Q: What surface of the target does this binder cover?

A: A largely helical face of a ribbon-helix-helix domain-containing protein from Alphaproteobacteria, along with the loops beside it. It offers leucine, methionine and tyrosine side chains, bordered by charged ones.

Q: Here is the target: MTKLVNKVLFINNRRTSMRLCLTEWKLVDEICKNEHIARNDFIELIENSNSSGLGLTYYTRLFVMLYFYNKSPLGRIKTRRHGIGCQSFVSEIITEMSSSHAA

And here is the starting minibinder: DSLKELEEEFYELLEEFEEAIEEIEENGEDDWEGLRESLKRLLKFLKEVTKEMARSSSGSKESKKVVEKMFDAAAEPFLAFLEVYAEYAKKQS

Computed backbone of the complex, before any changes:
Amino acid sequence: MTKLVNKVLFINNRRTSMRLCLTEWKLVDEICKNEHIARNDFIELIENSNSSGLGLTYYTRLFVMLYFYNKSPLGRIKTRRHGIGCQSFVSEIITEMSSSHAA
Amino acid sequence: DSLKELEEEFYELLEEFEEAIEEIEENGEDDWEGLRESLKRLLKFLKEVTKEMARSSSGSKESKKVVEKMFDAAAEPFLAFLEVYAEYAKKQS
Repeated sequence: MTKLVNKVLFINNRRTSMRLCLTEWKLVDEICKNEHIARNDFIELIENSNSSGLGLTYYTRLFVMLYFYNKSPLGRIKTRRHGIGCQSFVSEIITEMSSSHAA
Repeated sequence: DSLKELEEEFYELLEEFEEAIEEIEENGEDDWEGLRESLKRLLKFLKEVTKEMARSSSGSKESKKVVEKMFDAAAEPFLAFLEVYAEYAKKQS
């Protein structure tokens, strides 16, 4: 039912392909717009944090789900003391996905 | 098997999340606490499963395939959540 769209990205000095549905690609683009980050840089951050053994596509989906959960008033992350900027919010989500015991 | 129990637990969480979405969509009730709790539990489960995959002993082909199916199954309900959230955000602005 849901059709997947394959896109080739150049990240970490290599070609990487990802399959997301059209709506998910629009969500990725929305994150990039909101956080003022280029798509390649965004996906590169996700790949560099991924030690899970899951493919990049699935790890990206986890990020997208957490991003919009935490951006909504439903989210539990209320300790946002960082200034407005892509590095602080995106970094918090990545930390939540990977490990919470780091400084 | 333990993988099958993990999969069953996931689908219970997913069902709770889907029911919370349907409650808001169909009844017009603003049970956002129920939606928040169910989504939080689902995301926590997916995070924990993902971290478990990072351990070498749980990185088997079978467990990877089961986890990938979980993410595939969650895609549609998550998109439905985003539609509900978009309407909520409009009311709050």

How should I read the comparisons?

A: Every structure and binding effect here is computed, not measured in a laboratory. Each mutant makes its swaps in the incumbent, the best binder so far, and they carry forward only if the mutant beats it.

Q: Would Leu39 to Ile hurt how this binder sticks to the target?

A: No, it is predicted to have no real effect. Either side chain reaches from the binder's second helix to target Tyr69, so this hydrophobic contact seems to tolerate different branching.

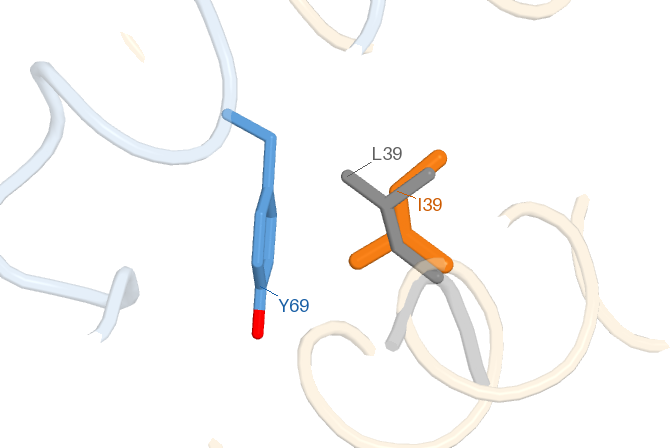
Leu39 to Ile beside target Tyr69, with the old side chain gray, the new one orange and target residues blue. In every panel, a dashed line is a polar contact in that particular model; the discussion ignores those that don't recur across predictions.

Q: Does the mutant with Val49 to Gln and Lys51 to His retain less affinity than the incumbent?

A: No, its predicted affinity is about the same. Position 49 has no lasting target contact either way. His51 keeps lysine's contact with target Ser99, adds Ser100 and hydrogen bonds to the target backbone. However, binder Lys47 loses its salt bridge and Thr50 some packing, which may offset those gains.

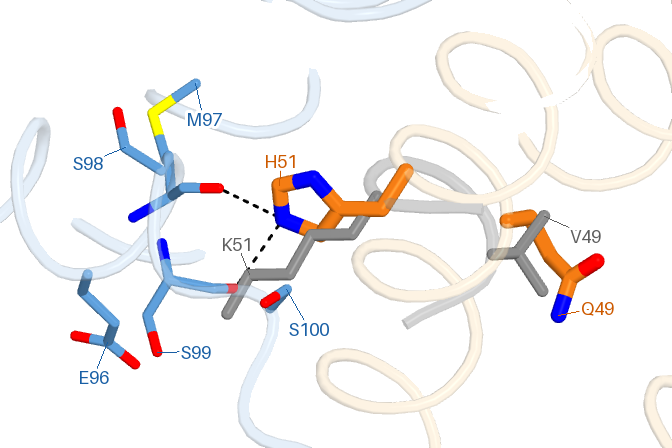
Lys51 to His and Val49 to Gln, with target residues Glu96 through Ser100.

Q: Would a mutant with Lys47 to Arg and Phe78 to Ile outcompete the incumbent?

A: No, it is predicted to lose badly. Arg47 preserves the salt bridge to target Glu96. In the third helix, Phe78 lies against target Val64 and Met65, whereas the smaller isoleucine reaches only Met65, and binder Phe71 loses its own contact with that methionine. Thinner hydrophobic packing is a plausible cause, though the swaps come together.

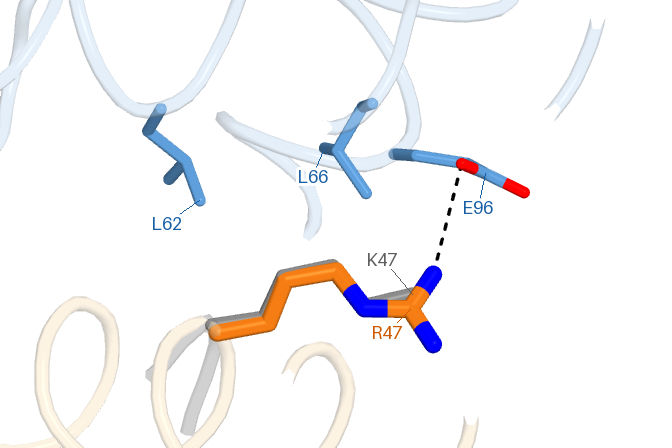
Lys47 to Arg, with target Leu62, Leu66 and Glu96.

Q: Comment on whether Leu43 to Phe with Leu46 to Lys favours or disfavours binding.

A: It strongly disfavours predicted binding. Leu43 nestles among target Met65, Leu66 and Tyr69, while binder Leu46 grazes target Leu62 and Met65. The mutant cannot be placed reliably, so its contacts are unknown. A bulky ring might crowd this patch, and a charge might be costly beside it.

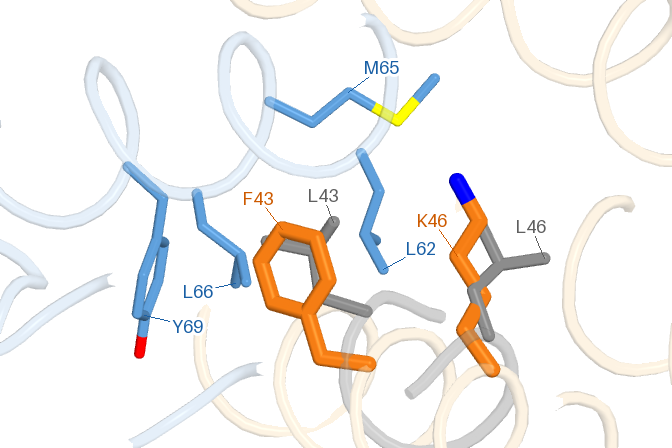
Leu43 to Phe and Leu46 to Lys, with target Leu62, Met65, Leu66 and Tyr69.

Q: Rate Glu76 to Trp with Tyr85 to Asn: helps, hurts, or neutral?

A: Neutral, by prediction. Glu76 only brushes the target's N-terminus, and tryptophan finds no stable partner. Tyr85 rests on target Ser72 and Pro73, while asparagine trades the proline for Leu74 and hydrogen bonds to its backbone. This edge appears to accept either arrangement.

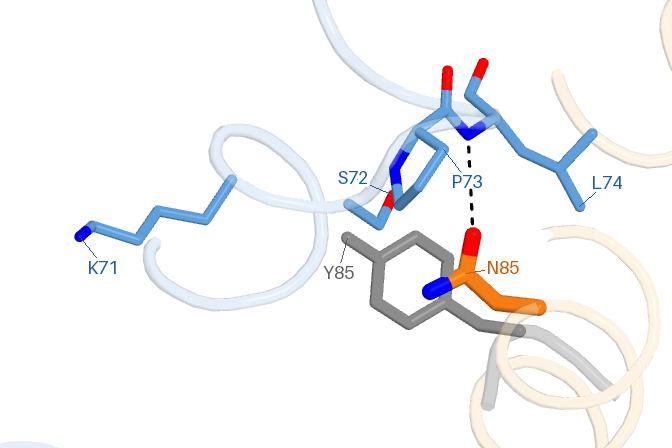
Tyr85 to Asn, with target Lys71, Ser72, Pro73 and Leu74.

Q: Would Asp72 to Arg hurt the binder's grip?

A: Yes, it's predicted to hurt. Asp72, in the third helix, forms a salt bridge with target Arg61. Arginine instead leans on target Tyr58 and hydrogen bonds to it, which apparently doesn't make up for replacing a complementary charge with a like one.

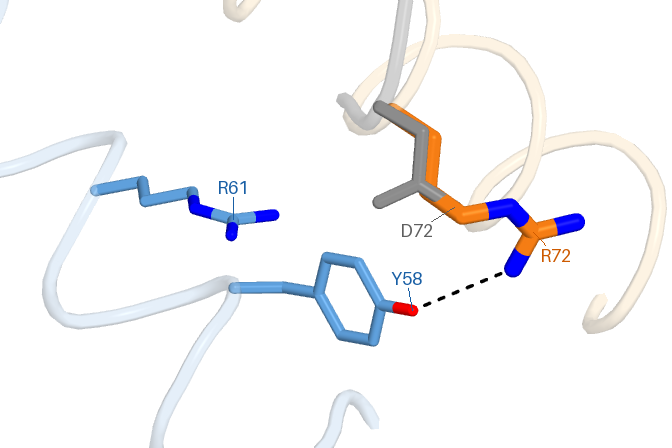
Asp72 to Arg, with target Tyr58 and Arg61.

Q: Does the mutant with Leu43 to Phe and Met53 to Lys retain less affinity?

A: Yes, it is expected to retain far less. Met53 normally covers target Leu54, but this mutant has no trustworthy bound structure to compare. Phe43 recurring in a large loss makes it suspect, although each time it comes with a lysine replacing a hydrophobic residue.

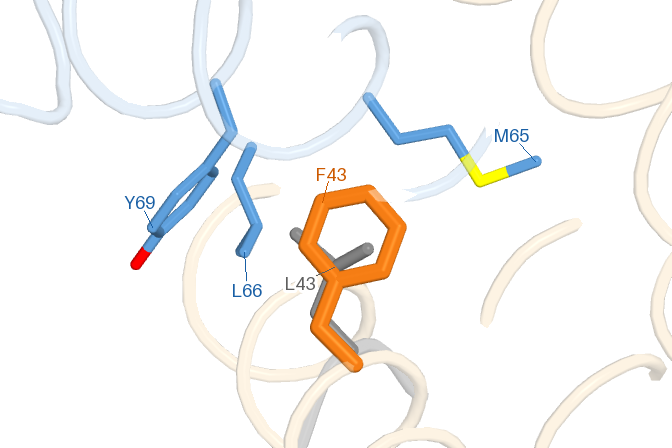
Leu43 to Phe, with target Met65, Leu66 and Tyr69.

Q: Would the Glu76 to Asp mutant outcompete the incumbent?

A: Plausibly not; they look evenly matched in the predictions. Both acids merely skim target Met1 and Thr2, so shortening the side chain probably has little to disturb.

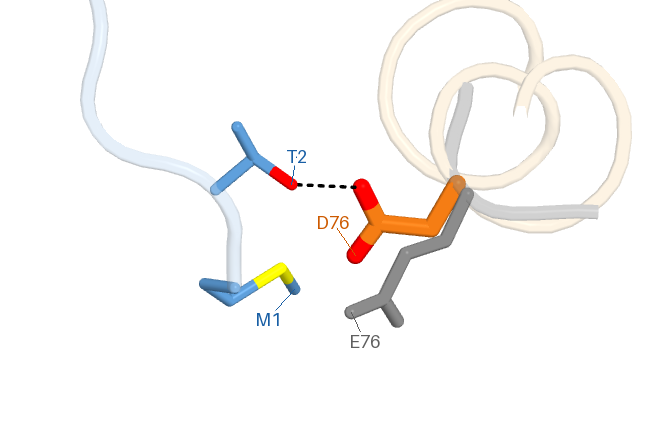
Glu76 to Asp, with target Met1 and Thr2.

Q: Does Leu35 to Arg with Leu46 to Lys favour or disfavour binding?

A: It is predicted to disfavour binding heavily. Leu35 ordinarily touches target Leu74, and no dependable arrangement emerges for the mutant. Both swaps charge hydrophobic positions in the second helix, which could upset the interface or the binder's own fold. Lys46 is again implicated without being isolated.

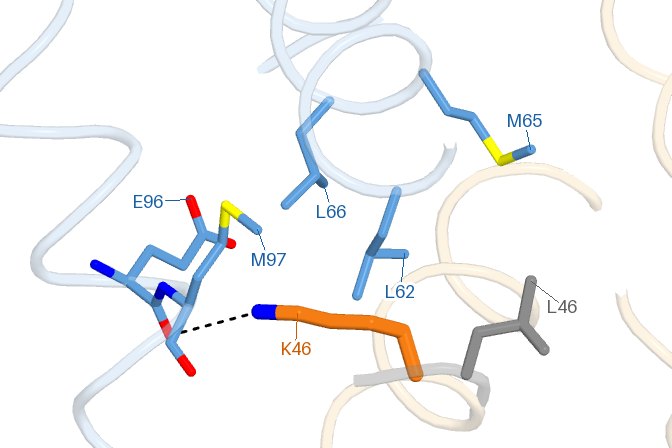
Leu46 to Lys, with target Leu62, Met65, Leu66, Glu96 and Met97.

Q: Rate Lys47 to Arg with Leu79 to Ile: helps, hurts, or neutral?

A: Neutral, as modelled. Arg47 gives up target Leu62 but keeps the salt bridge to Glu96, and binder Ile79 meets target Thr23 as leucine does. Since arginine seems tolerable here, Phe78 to Ile becomes the likelier cause of the earlier loss with Arg47.

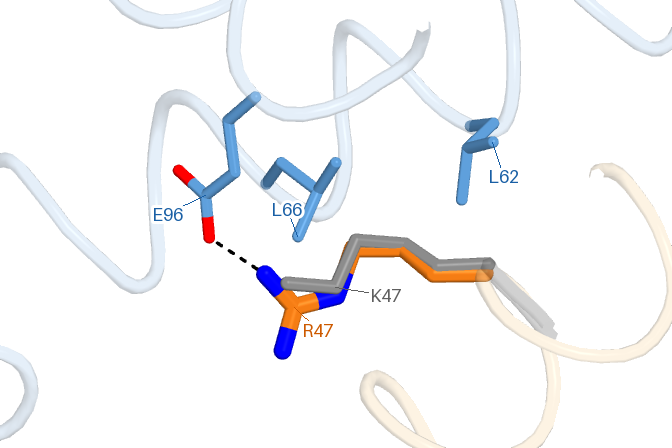
Lys47 to Arg, with target Leu62, Leu66 and Glu96.

Q: Would Lys40 to Glu with Glu68 to Ala hurt binding?

A: Yes, it's predicted to hurt. Lys40 lies on target Tyr69, near the like charge of target Arg76. Glutamate adds a hydrogen bond to the former and a salt bridge to the latter, while binder position 68 still touches target Tyr58. These seemingly favourable contacts don't explain the loss.

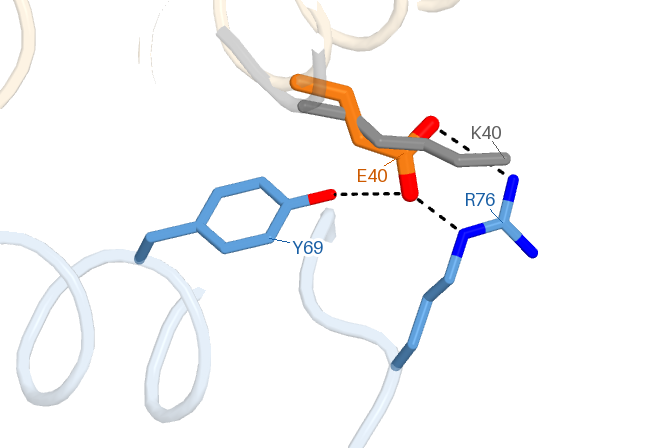
Lys40 to Glu, with target Tyr69 and Arg76.

Q: Does the mutant with Arg36 to Leu and Glu68 to Val retain less affinity?

A: Yes, its computed affinity is lower. Arg36 touches target Leu74 and sits near positive Arg76. Leucine removes that repulsion and adds target Tyr69 and Ser72, but binder Trp32, Leu35 and Phe81 all lose hold of target Leu74. Val68 stays against target Tyr58. Either the rearranged loop contacts or the missing glutamate could matter.

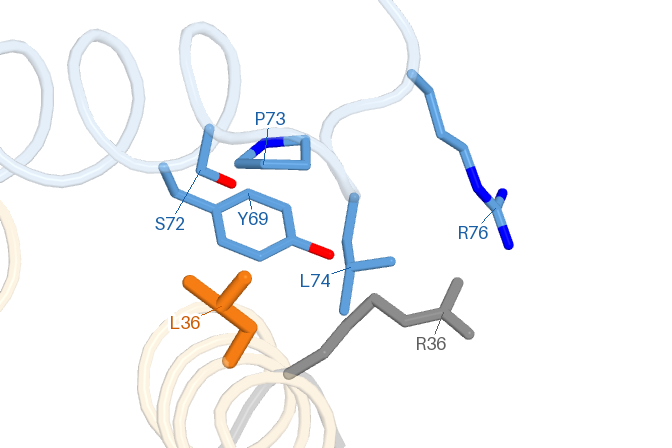
Arg36 to Leu, with target Tyr69, Ser72, Pro73, Leu74 and Arg76.

Q: Would a mutant with Arg36 to Trp and Phe78 to Leu outcompete the incumbent?

A: No, it is expected to lose. Trp36 spreads over target Tyr69, Ser72 and Leu74, and the same binder neighbours let go of that leucine. Binder Leu78, like isoleucine, keeps target Met65 but misses Val64. Both changes may contribute.

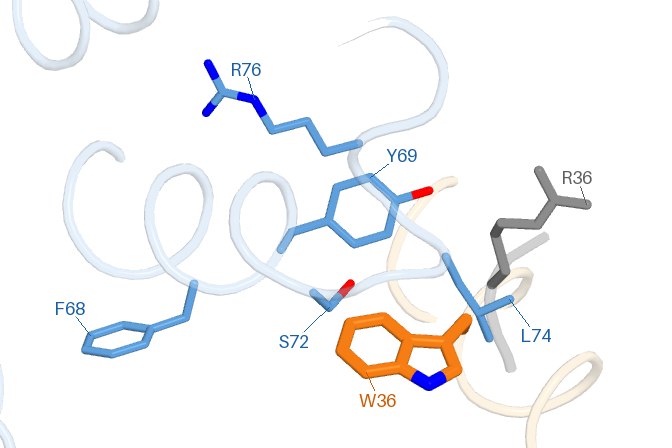
Arg36 to Trp, with target Phe68, Tyr69, Ser72, Leu74 and Arg76.

Q: Comment on whether Arg36 to Tyr with Glu68 to Ala favours or disfavours binding.

A: It disfavours modelled binding. Tyr36 also covers target Tyr69, Ser72 and Leu74, while binder Leu35 and Phe81 lose that leucine. Ala68 still reaches target Tyr58, yet every mutant lacking Glu68 has fared worse, so the glutamate may matter more than its contact suggests.

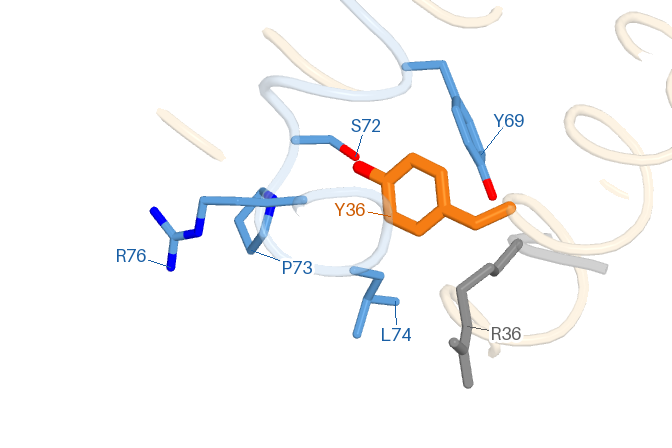
Arg36 to Tyr, with target Tyr69, Ser72, Pro73, Leu74 and Arg76.

Q: Rate Arg36 to His with Thr50 to Val: helps, hurts, or neutral?

A: Helps, by prediction, and this mutant becomes the incumbent. His36 keeps target Leu74, though binder Phe81 loses it, and adds packing and a hydrogen bond with target Tyr69. Being mostly uncharged, it may also ease repulsion from target Arg76. Val50 loses target Leu54 but stays on Tyr59 and Leu62, where a methyl plausibly suits better than threonine's hydroxyl. Neither swap can take the credit alone.

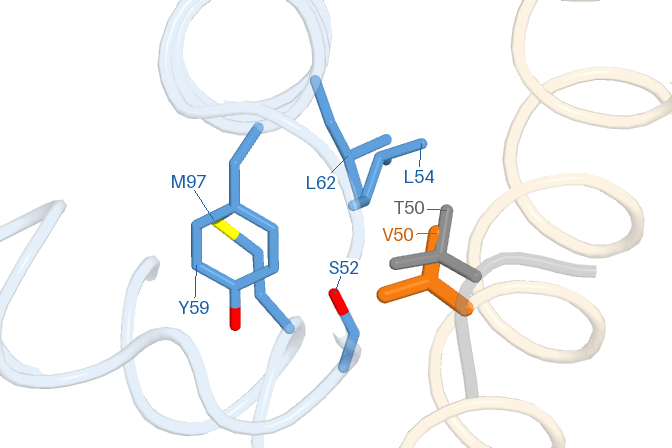
Thr50 to Val, with target Ser52, Leu54, Tyr59, Leu62 and Met97.

Q: Would Met53 to Leu hurt how this new incumbent sticks?

A: No, the prediction shows no real effect. Methionine touches target Ser52 and Leu54, while leucine keeps only Leu54, which binder Lys64 now also meets. Hydrophobic cover there seems sufficient, and Met53 stays.

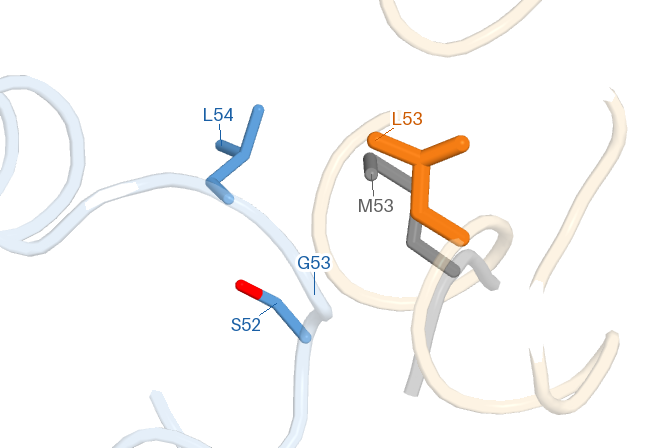
Met53 to Leu, with target Ser52, Gly53 and Leu54.

Q: Does the Arg55 to Ala mutant retain less affinity?

A: No, it is predicted to retain about the same. Neither side chain at this second-helix position engages the target consistently, so there is probably little to lose.

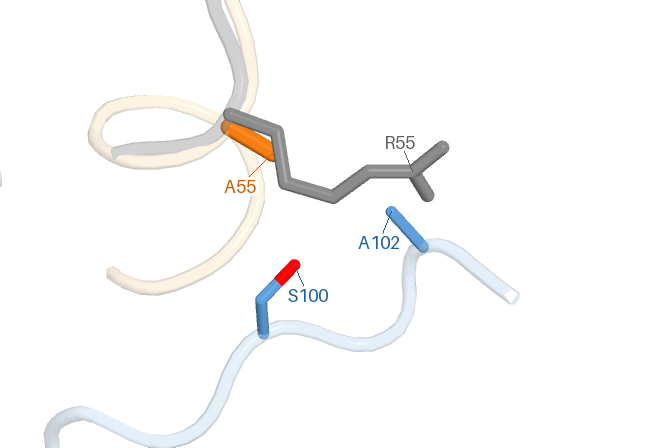
Arg55 to Ala, with target Ser100 and Ala102.

Q: Would the Lys40 to Gly mutant outcompete the incumbent?

A: Yes, it is predicted to, and it takes over as incumbent. Glycine gives up most of lysine's contact with target Tyr69, but binder His36 gains a hydrogen bond to that tyrosine's backbone, and binder Glu33 replaces Trp32 against target Leu74. Glycine usually costs helix stability, but here removing the side chain may let its neighbours settle better.

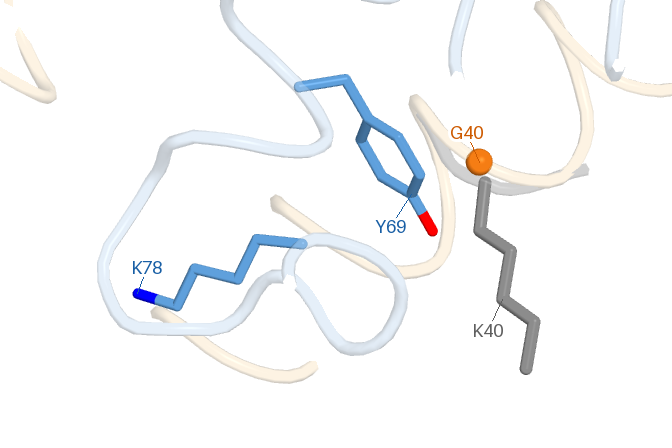
Lys40 to Gly, with target Tyr69 and Lys78.

Q: Does Asp72 to Glu favour or disfavour binding?

A: It does neither, as computed, so Asp72 stays. Glutamate exchanges the salt bridge with target Arg61 for a hydrogen bond to target Tyr58. Arginine makes a similar exchange in the starting design and fares worse, suggesting that charge matters more here than the particular bridge.

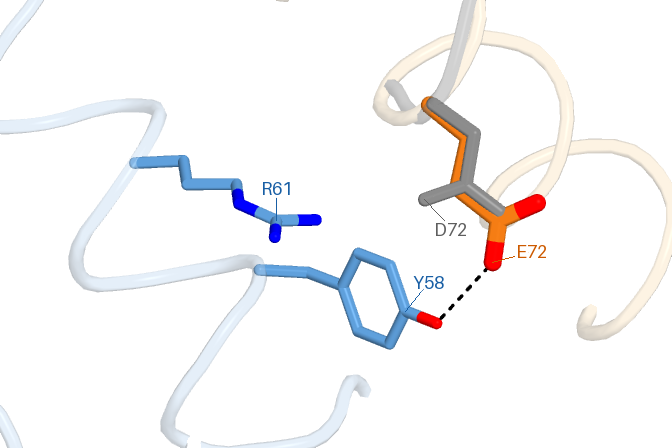
Asp72 to Glu, with target Tyr58 and Arg61.

Q: Which design is best overall?

A: The one carrying Arg36 to His, Lys40 to Gly and Thr50 to Val. It is predicted to bind better than the start, with a confidently modelled interface.

Its sequence is: DSLKELEEEFYELLEEFEEAIEEIEENGEDDWEGLHESLGRLLKFLKEVVKEMARSSSGSKESKKVVEKMFDAAAEPFLAFLEVYAEYAKKQS

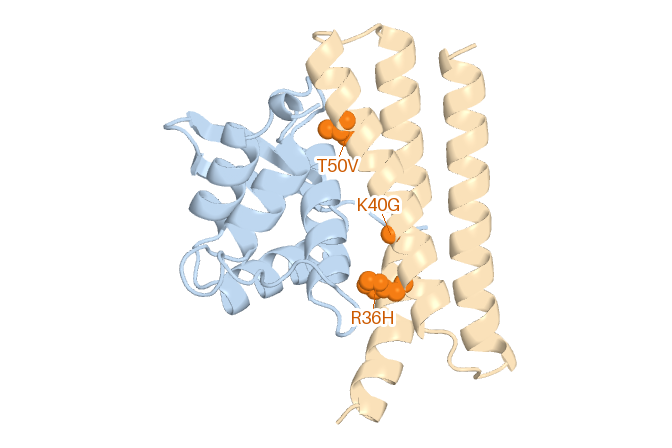
The final complex, with the target pale blue, the binder pale orange and side chains that differ from the start as orange spheres.

Q: What does this target want from a binder?

A: The predictions favour a hydrophobic centre built from the second and third helices. Binder Leu43, Val50, Phe71 and Phe78 cover the target helix from Tyr58 to Tyr69, with aliphatic or methionine side chains at binder positions 39, 53 and 79 alongside. Position 78 seems to want its aromatic ring.

Around that centre, they favour a positive residue at binder 47 facing target Glu96, an acid at binder 72 near target Arg61, and probably keeping binder Glu68. Beside target Tyr69 and Leu74, the preferred binder combination is His36 with Gly40. Binder positions 49, 55 and 76 look permissive.

They argue against arginine at binder 72 and, on the evidence of paired swaps only, against phenylalanine at 43, positive charges at 35, 46 or 53, and leucine, tryptophan or tyrosine at 36. An added contact or salt bridge does not by itself mean better predicted binding.